# Reading a Mixed Surface: A Binder for a NUDIX Domain

The site on this target poses a mixed chemical problem. Greasy side chains lie beside acidic ones, so a binder must cover oily surface without stranding charges, and must also meet polar groups and exposed backbone. The target is a NUDIX domain-containing protein from Actinomycetes, and the sequence shown may be one domain of it. Many members of this family hydrolyse nucleotide-like compounds.

Every structure and outcome here is computed; none is measured.

Target: MSATTATTELSMERGWAPVDVPRSRTVVAVVVEWRDRVLLLRRSERVRHDKGRWHCVTGYLDHGASPEQQALVELHEETGLGVCALDSLEERGILNIPDAAGRMWRVHTFRVSTRQRRLRLDDEHDAYRWVAPQAVRRFGNRVTWLDEVLALSGTEAAHRAPSSREASRGR

Starting binder, a 74-residue minibinder: MRRRRIYKIDSEDYTYVFLKLRDGSYAVSAVDKRSGPEFFYFYEDGELSALDDNDDARALLAAAKRRLERFLAR

This is the structural model for those sequences.
């Protein structure tokens, strides 16, 4: 009760978040890594949107679930990976992404690593590939916001930090 | 971002694996040592709930809960 009230008060006290996004447009996205590769899943004919396109693990944020809980739920449901298969779980941040109608979506982004290459897909996905990060752009039929998720997760092969070494400062 | 610690407790037929989440709850797996299935649960507010809706997951719920609570009592 008081935690919910405090959260509401903090939001109002800060004036505005750039966009208030309803929970119905809030999702989690999970970038899954095995060794130096990322997981791409092909969306099946059973899904409502982006049929046949390659993407990461995603799902809507259910009422009552924290984003971290939802990420683990979606990961398990879509790939069969549970806690025992994970070496790490990192919260990477939030993306705000407009859809074609200009409505804003909130994407809680996570990065997980696993030693388990073999997956069990649900019926909303019909194929998977472990892809070197620099090869992802060869998947031209990928969900349009996949690249932003990968960037936030720190998965892009072109990521560099040359000035941080020269400046002796972490960023 | 700190890497979260995963804790493992072996029993005769299962390995129980716990991951503490940011909100203080736990993600919990019970893994059959004989290359059997993994069962997944959340522990929140003193209750352990099976994510998988099947008889085997529910049958292990009490054992998984006891192992986690024993671990937490240390």
């Amino acid at each position: 009760m008081s935690a919910t009230t405090a959260t509401t008060e903090l939001s109002m006290e800060r004036g505005w978040a750039p966009v208030d996004v309803p929970r119905s447009r809030t999702v989690v996205a999970v970038v899954v890594e095995w060794r130096d590769r990322v997981l791409l899943l092909r969306r099946s004919e059973r899904v409502r949107h982006d049929k046949g396109r390659w993407h990461c693990v995603t799902g809507y944020l259910d009422h009552g679930a924290s984003p971290e809980q939802q990420a683990l739920v979606e990961l398990h449901e879509e790939t069969g990976l549970g806690v025992c298969a994970l070496d790490s779980l990192e919260e990477r941040g939030i993306l705000n992404i407009p859809d074609a109608a200009g409505r804003m979506w909130r994407v809680h982004t996570f990065r997980v690593s696993t030693r388990q290459r073999r997956l069990r897909l649900d019926d909303e996905h019909d194929a998977y590939r472990w892809v070197a990060p620099q090869a992802v752009r060869r998947f031209g039929n990928r969900v349009t916001w996949l690249d932003e998720v990968l960037a936030l997760s720190g998965t892009e092969a072109a990521h560099r930090a040359p000035s941080s070494r020269e400046a002796s400062r972490g960023r | 971002m700190r890497r979260r610690r995963i804790y493992k407790i072996d029993s005769e037929d299962y390995t129980y694996v716990f991951l503490k989440l940011r909100d203080g709850s736990y993600a919990v797996s019970a893994v059959d040592k004989r290359s059997g299935p993994e069962f997944f649960y959340f522990y929140e507010d003193g209750e352990l709930s099976a994510l998988d809706d099947n008889d085997d997951a529910r049958a292990l719920l009490a054992a998984a809960k006891r192992r986690l609570e024993r671990f937490l009592a240390r």

The target's greasy surface includes L72, V73, V83, L86 and L89. Its acids include E68, D87, E90 and E91, with Q69 and H76 nearby. Each step below is tested on the current lead, which changes only when a variant is predicted to be better.

## Two loops, at positions 13 and 51

Problem: Step 1 makes one mutation, D to Y at position 13 of the binder. D13 sits in a loop and has no lasting contact with the target. In what direction, if any, would this move binding?

Solution: Upward, by prediction, and the variant becomes the current lead. Y13 makes no lasting target contact either, and the binder's E38 loses its contact with the target's G82. The contacts do not explain the gain.

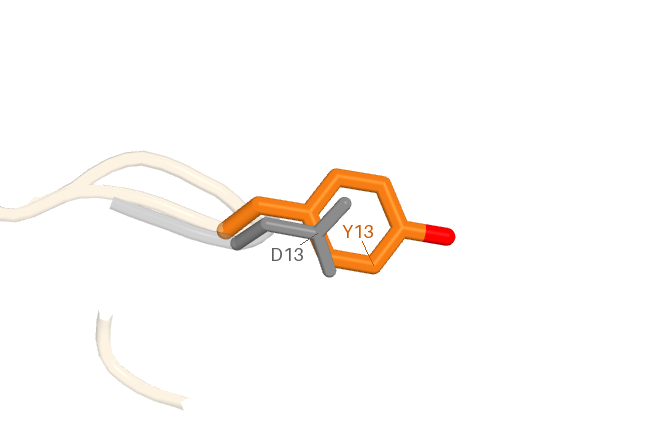
D to Y at position 13, with the old side chain gray, the new one orange and the target blue; no target residue is close enough to be drawn. Here and below, any dashes link polar atoms that lie close in one sampled model; a bond that most other predictions lack is treated as absent in the text.

Problem: Step 2 is L to M at position 51, in another binder loop. L51 rests against the target's V73. Describe the change in predicted affinity.

Solution: Predicted affinity falls, and the current lead stays. M51 finds no lasting contact with the target. Losing a greasy contact with V73 is a likely reason.

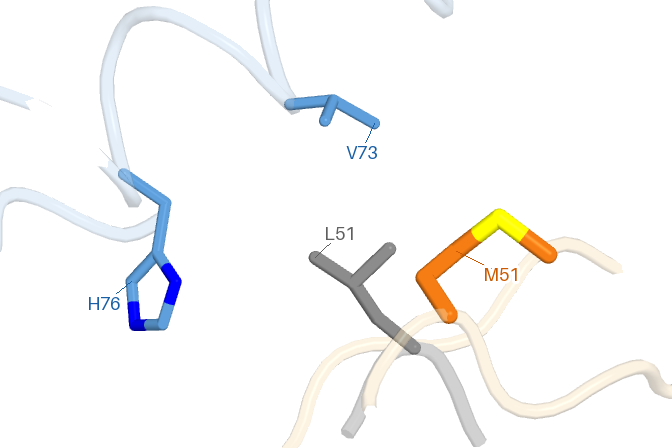
L to M at position 51, with the target's V73 and H76.

## Strand 3, beside Q69

Problem: Step 3 is S to M at position 25. S25 lies on the binder's third strand and only grazes the target's Q69. Any binding penalty?

Solution: Yes, a large one is predicted, and the current lead stays. M25 does rest against Q69, but the surroundings change. The binder's R22 gains a salt bridge with E68 while losing its backbone hydrogen bond to E68 and its salt bridge with E91. The binder's E44 loses its hydrogen bond to Q69. Perhaps the larger, greasy side chain disturbs these polar pairings.

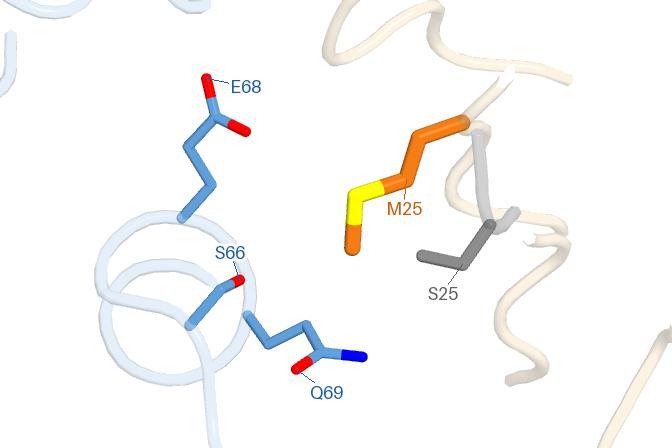
S to M at position 25, with the target's S66, E68 and Q69.

## The N-terminal loop, along E90 and E91

Problem: Step 4 combines M to S at position 1, R to M at position 2 and R to Y at position 3. M1 has no lasting contact. R2 pairs with the target's E91, backbone to backbone, while R3 touches S88 and forms a salt bridge with E90. Would this variant bind better or worse than the current lead?

Solution: Neither; it is predicted to bind about the same, so the lead stays. S1 lies loosely near E91, and M2 and Y3 hold nothing lasting. The contacts alone would suggest a cost, and they do not show why none appears.

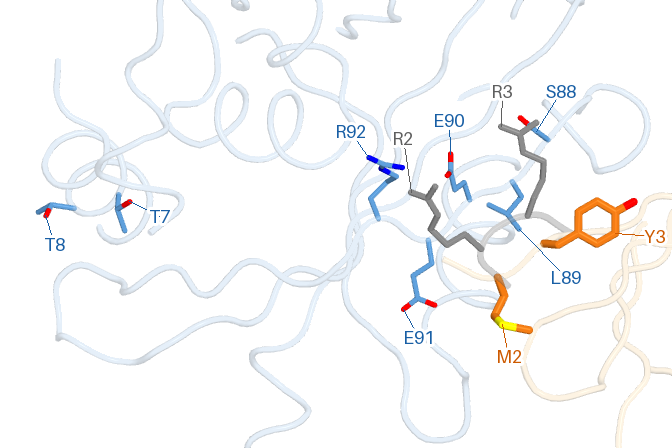
R to M at position 2 and R to Y at position 3, with the target's T7, T8, S88, L89, E90, E91 and R92.

## The strands over E68 and L72

Problem: Step 5 combines I to L at position 6, L to Y at position 21 and E to M at position 38. I6 rests against the target's L86 and D87, L21 covers E68 and L72, and E38 lies loosely near G80, G82, V83 and C84. Say we engineer all three into the binder: gain, loss or no real change?

Solution: A large loss is predicted, and the lead stays. The model cannot place this variant on the target with confidence, so its new contacts cannot be read. Nor can the blame be divided among the three mutations.

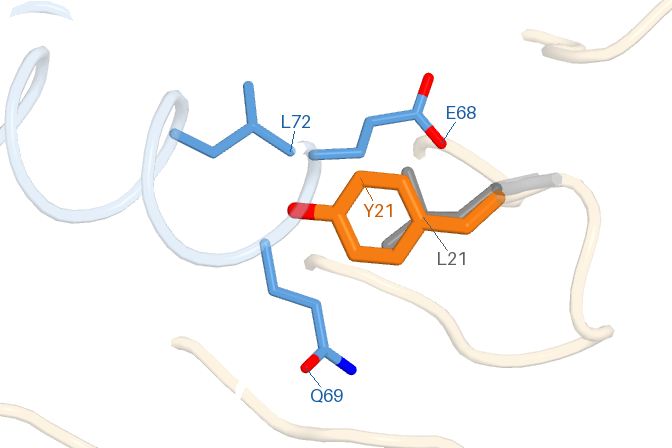
L to Y at position 21, the variant laid onto the earlier design's pose, with the target's E68, Q69 and L72.

Problem: Step 6 makes a single mutation, L to T at position 21. L21 covers the target's E68 and L72. Does this leave binding unchanged?

Solution: No, binding is predicted to go down, and the lead stays. T21 only grazes E68 and L72, and the binder's L19 also loses its contact with L72. Threonine is smaller and more polar than leucine, which probably suits the greasy L72 less well.

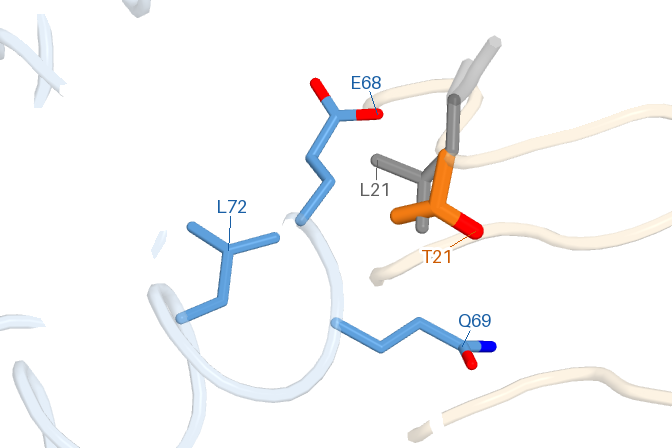
L to T at position 21, with the target's E68, Q69 and L72.

Problem: Step 7 pairs I to V at position 6 with E to D at position 44. I6 rests against the target's L86 and D87, and E44 makes a hydrogen bond to Q69. In what direction, if any, does binding move?

Solution: Downward, by prediction; the lead stays. V6 now only brushes V83, and D44 lies loosely by Q69. The binder's L21 and S25 pick up contacts with Q69, apparently without making up the difference. Both new side chains are shorter, which may explain the weaker reach, but the two effects cannot be separated.

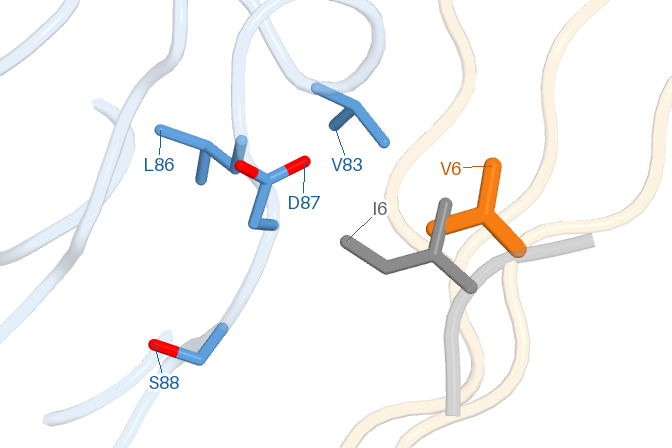
I to V at position 6, with the target's V83, L86, D87 and S88.

Problem: Step 8 pairs R to V at position 4 with L to F at position 21. R4 forms a salt bridge with the target's E68, touches L89 and pairs with it backbone to backbone. L21 covers E68 and L72. Describe the change in predicted affinity.

Solution: Predicted affinity falls, and the lead stays. V4 keeps both contacts with L89, and F21 reaches E68, Q69 and L72. However, L19 loses L72, and R22 loses its backbone hydrogen bond to E68. Uncharged valine cannot replace the salt bridge, a possible cause, though the larger F21 may contribute too.

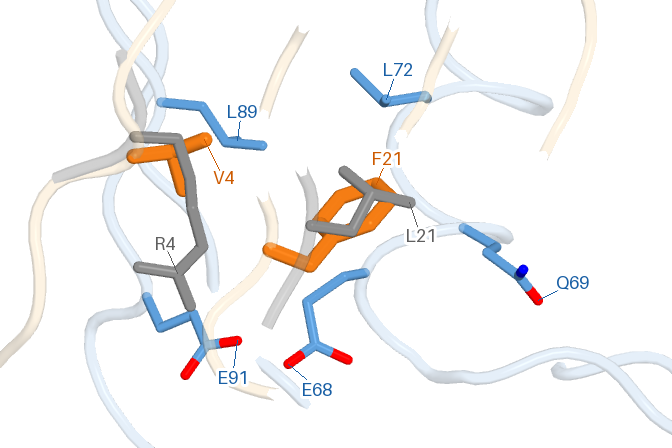
R to V at position 4 and L to F at position 21, with the target's E68, Q69, L72, L89 and E91.

## The edge at V83 and C84

Problem: Step 9 combines M to Q at position 1, S to H at position 29 and F to I at position 40. M1 has no lasting contact. The S29 side chain makes a hydrogen bond to the backbone of the target's V83, and F40 covers L72, H76 and V83. Any binding penalty?

Solution: Yes, a penalty is predicted, and the lead stays. Q1 gains a hydrogen bond to E90, and H29 touches G82 and V83 while bonding to the backbone of V83 and C84. I40 keeps only H76. The lost greasy cover may outweigh the new polar contacts, but the mutations are not tested apart.

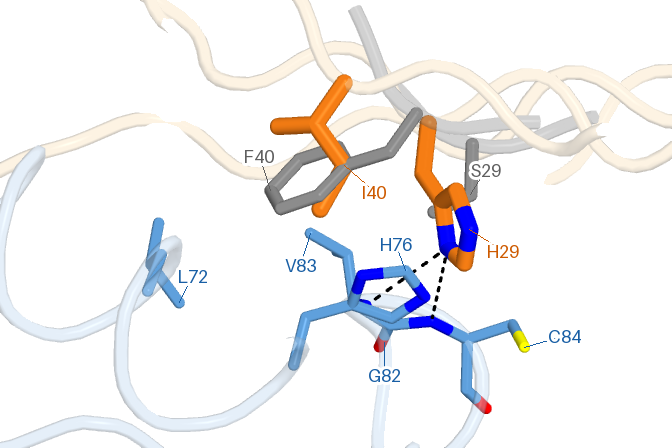
S to H at position 29 and F to I at position 40, with the target's L72, H76, G82, V83 and C84.

Problem: Step 10 pairs M to L at position 1 with E to K at position 38. M1 has no lasting contact, and E38 lies loosely near the target's G80, G82, V83 and C84. Would this variant bind better or worse than the current lead?

Solution: Worse, by prediction; the lead stays. L1 only grazes E91 and R92, and K38 holds nothing lasting. Elsewhere R4 gains a salt bridge with E91, L21 meets Q69 and S29 meets C84. Reversing the charge at position 38 may not suit this edge, although L1 is not ruled out.

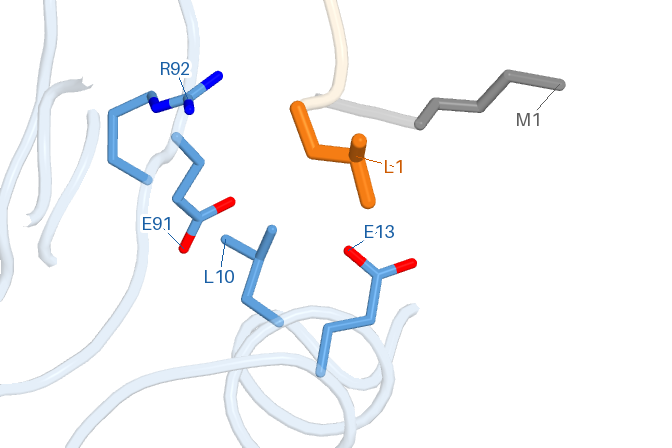
M to L at position 1, the old binder laid onto the new pose, with the target's L10, E13, E91 and R92.

Problem: Step 11 pairs R to K at position 2 with V to Y at position 17. R2 pairs with the target's E91, backbone to backbone, and V17 rests against V83 and C84. Gain, loss or no real change?

Solution: A gain is predicted, and this variant becomes the current lead. Y17 touches the same V83 and C84, while I6 newly reaches V83. K2 stays only loosely near L89, E90 and E91. Tyrosine's larger aromatic surface may help at V83, but the pair is not separated.

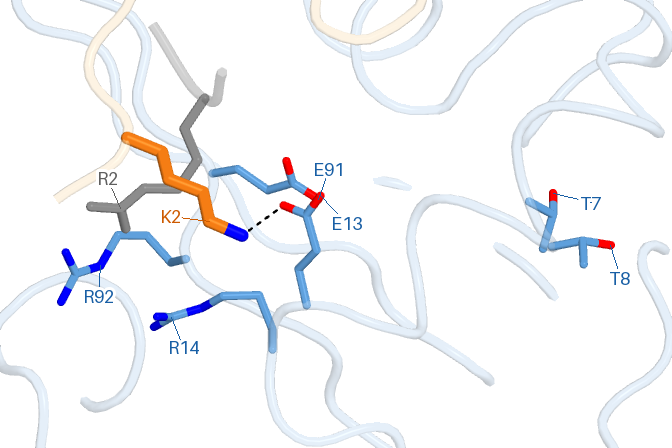
R to K at position 2, with the target's T7, T8, E13, R14, E91 and R92.

## From H76 to V83

Problem: Step 12 pairs Y to H at position 41 with L to M at position 51. Y41 has no lasting contact, and L51 rests against the target's V73 and H76. Does this leave binding unchanged?

Solution: No, binding is predicted to go down sharply, and the lead stays. Neither H41 nor M51 makes a lasting contact. E38 gains side-chain hydrogen bonds to the backbone of G82 and V83, while R4 loses its backbone pairing with L89. The lost greasy contact at position 51 is a plausible part of the cost; the share due to H41 is unknown.

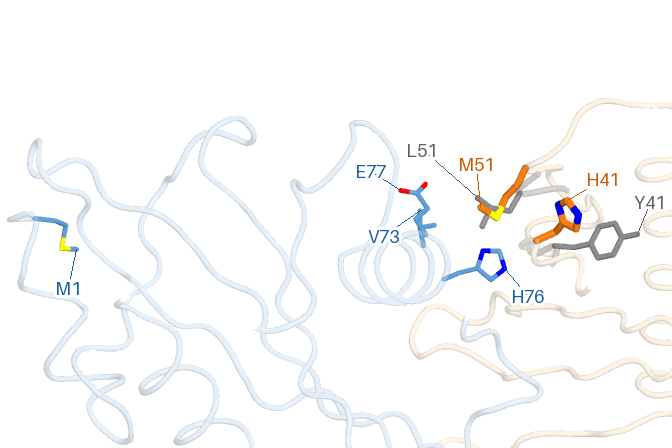
Y to H at position 41 and L to M at position 51, with the target's M1, V73, H76 and E77.

Problem: Step 13 combines S to G at position 29, A to T at position 63 and R to Q at position 74. The S29 side chain bonds to the backbone of the target's V83; A63 and R74 touch nothing lasting. In what direction, if any, does binding move?

Solution: Upward, by prediction, and the variant becomes the current lead. G29 merely grazes V83, and T63 and Q74 remain without lasting contacts. A hydrogen bond disappears and nothing visible replaces it, so the contacts do not explain the gain.

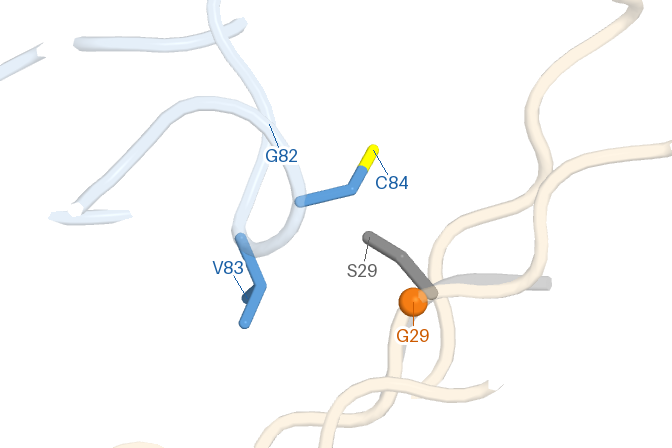
S to G at position 29, with the target's G82, V83 and C84.

Problem: Step 14 pairs S to M at position 25 with F to I at position 40. S25 grazes the target's Q69, and F40 covers L72, H76 and V83. Describe the change in predicted affinity.

Solution: Predicted affinity rises, and the pair enters the current lead. The binder shifts on the target. M25 rests against E68, and I40 covers L72, H76, G82 and V83. R5 gains S88 and L19 gains L86 and S88, while M1 loses R92 and R3 loses S88 and E90. Both mutations appear in earlier, weaker variants, so the setting seems to matter; perhaps the smaller I40 and larger M25 suit each other.

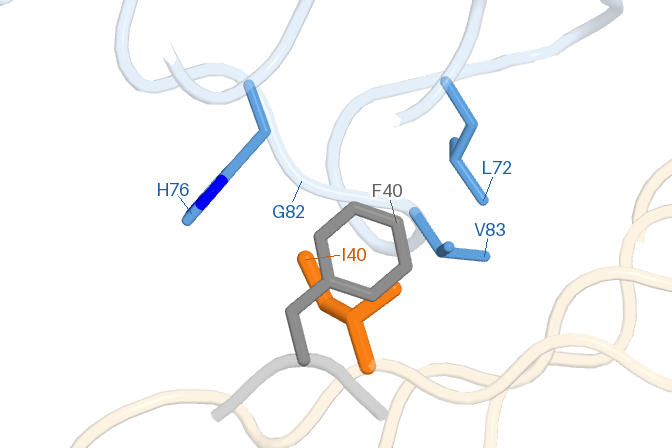
F to I at position 40, with the target's L72, H76, G82 and V83.

## The acidic stretch, from E68 to E91

Problem: Step 15 combines I to T at position 6, R to A at position 22 and R to E at position 34. I6 rests against the target's V83 and D87, R22 forms a salt bridge with E68, and R34 touches nothing lasting. Any binding penalty?

Solution: None is predicted, and no bonus either; the lead stays. T6 makes a side-chain hydrogen bond to the backbone of L86 and pairs with D87 backbone to backbone. A22 only grazes E68, and E34 stays without lasting contact. R3 regains S88 and E90 but nears the like-charged R111, while R5 loses S88 and L19 loses L86 and S88. Gains and losses may offset each other.

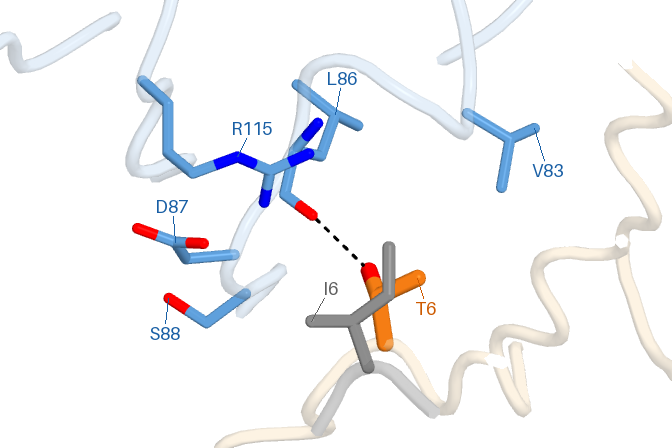
I to T at position 6, with the target's V83, L86, D87, S88 and R115.

Problem: Step 16 combines R to Y at position 4, L to M at position 51 and R to A at position 67. R4 and R67 have no lasting contact in this lead, and L51 rests against the target's L72 and V73. Would this variant bind better or worse than the current lead?

Solution: Better, by prediction, and it becomes the current lead. The binder shifts again. Y4 makes a hydrogen bond to E68, touches E68, L89, E90 and E91, and pairs with L89 backbone to backbone. M51 covers L72, V73 and H76, while A67 touches nothing lasting. M1 regains R92, K2 pairs with E91 through the backbone, and R3 regains E90; R5 loses S88, and L19 loses L86 and S88. Tyrosine can offer both aromatic surface and a polar group here, a likely but unisolated benefit.

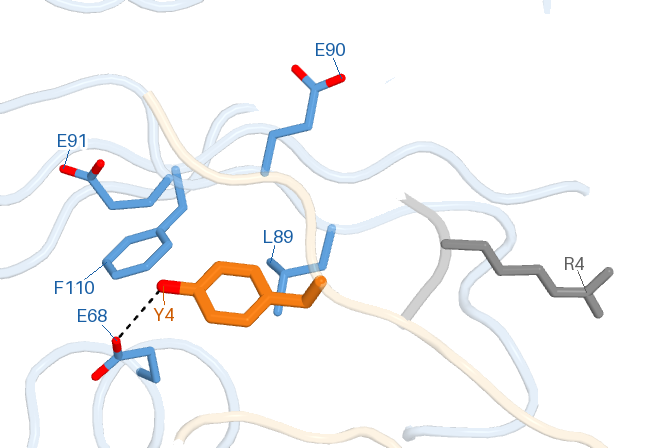
R to Y at position 4, the old binder laid onto the new pose, with the target's E68, L89, E90, E91 and F110.

## What this target wants from a binder

The variant from step 16 is the best overall, and is predicted to be far better than the start.

Final binder: MKRYRIYKIDSEYYTYYFLKLRDGMYAVGAVDKRSGPEFIYFYEDGELSAMDDNDDARALLATAKRALERFLAQ

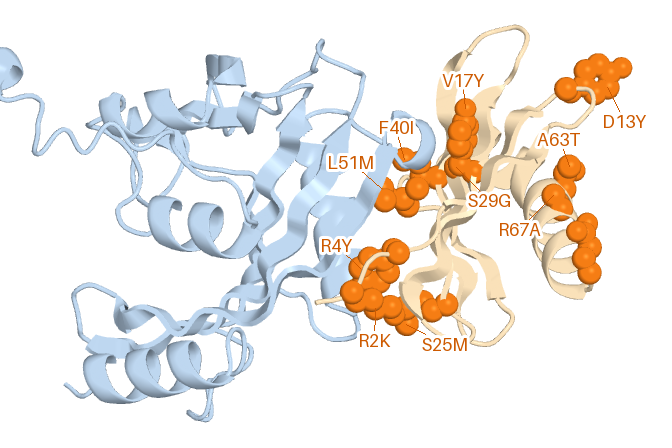
The whole final complex, target pale blue and binder pale orange, with side chains that differ from the start as orange spheres.

The predictions favor greasy cover over L72, V73 and H76, supplied by L21, I40, F42 and M51. Position 21 gives the clearest lesson: keep leucine. Threonine alone is predicted to weaken binding, and tyrosine and phenylalanine appear only in weaker combinations.

Positions 25, 40 and 51 depend on their setting. M25 alone is costly but works alongside I40; M51 fails alone in an early lead, yet belongs to the best design. Retest such mutations when the lead changes.

At the V83 and C84 edge, the predictions favor Y17 and an acidic E38, whose side chain bonds to backbone there. Methionine and lysine at position 38 occur only in weaker variants, though never alone. E44 is worth keeping for its hydrogen bond to Q69, as aspartate appears only in a weaker pair.

Near the acids, Y4 meets E68 and E90 without a positive charge. R22 still forms a salt bridge with E68, but its loss within step 15 brings no net penalty, so it may not be essential. Avoid shrinking greasy contacts or reversing charge at position 38 without a test, and avoid judging by contacts alone: the gains at steps 1 and 13 remain unexplained.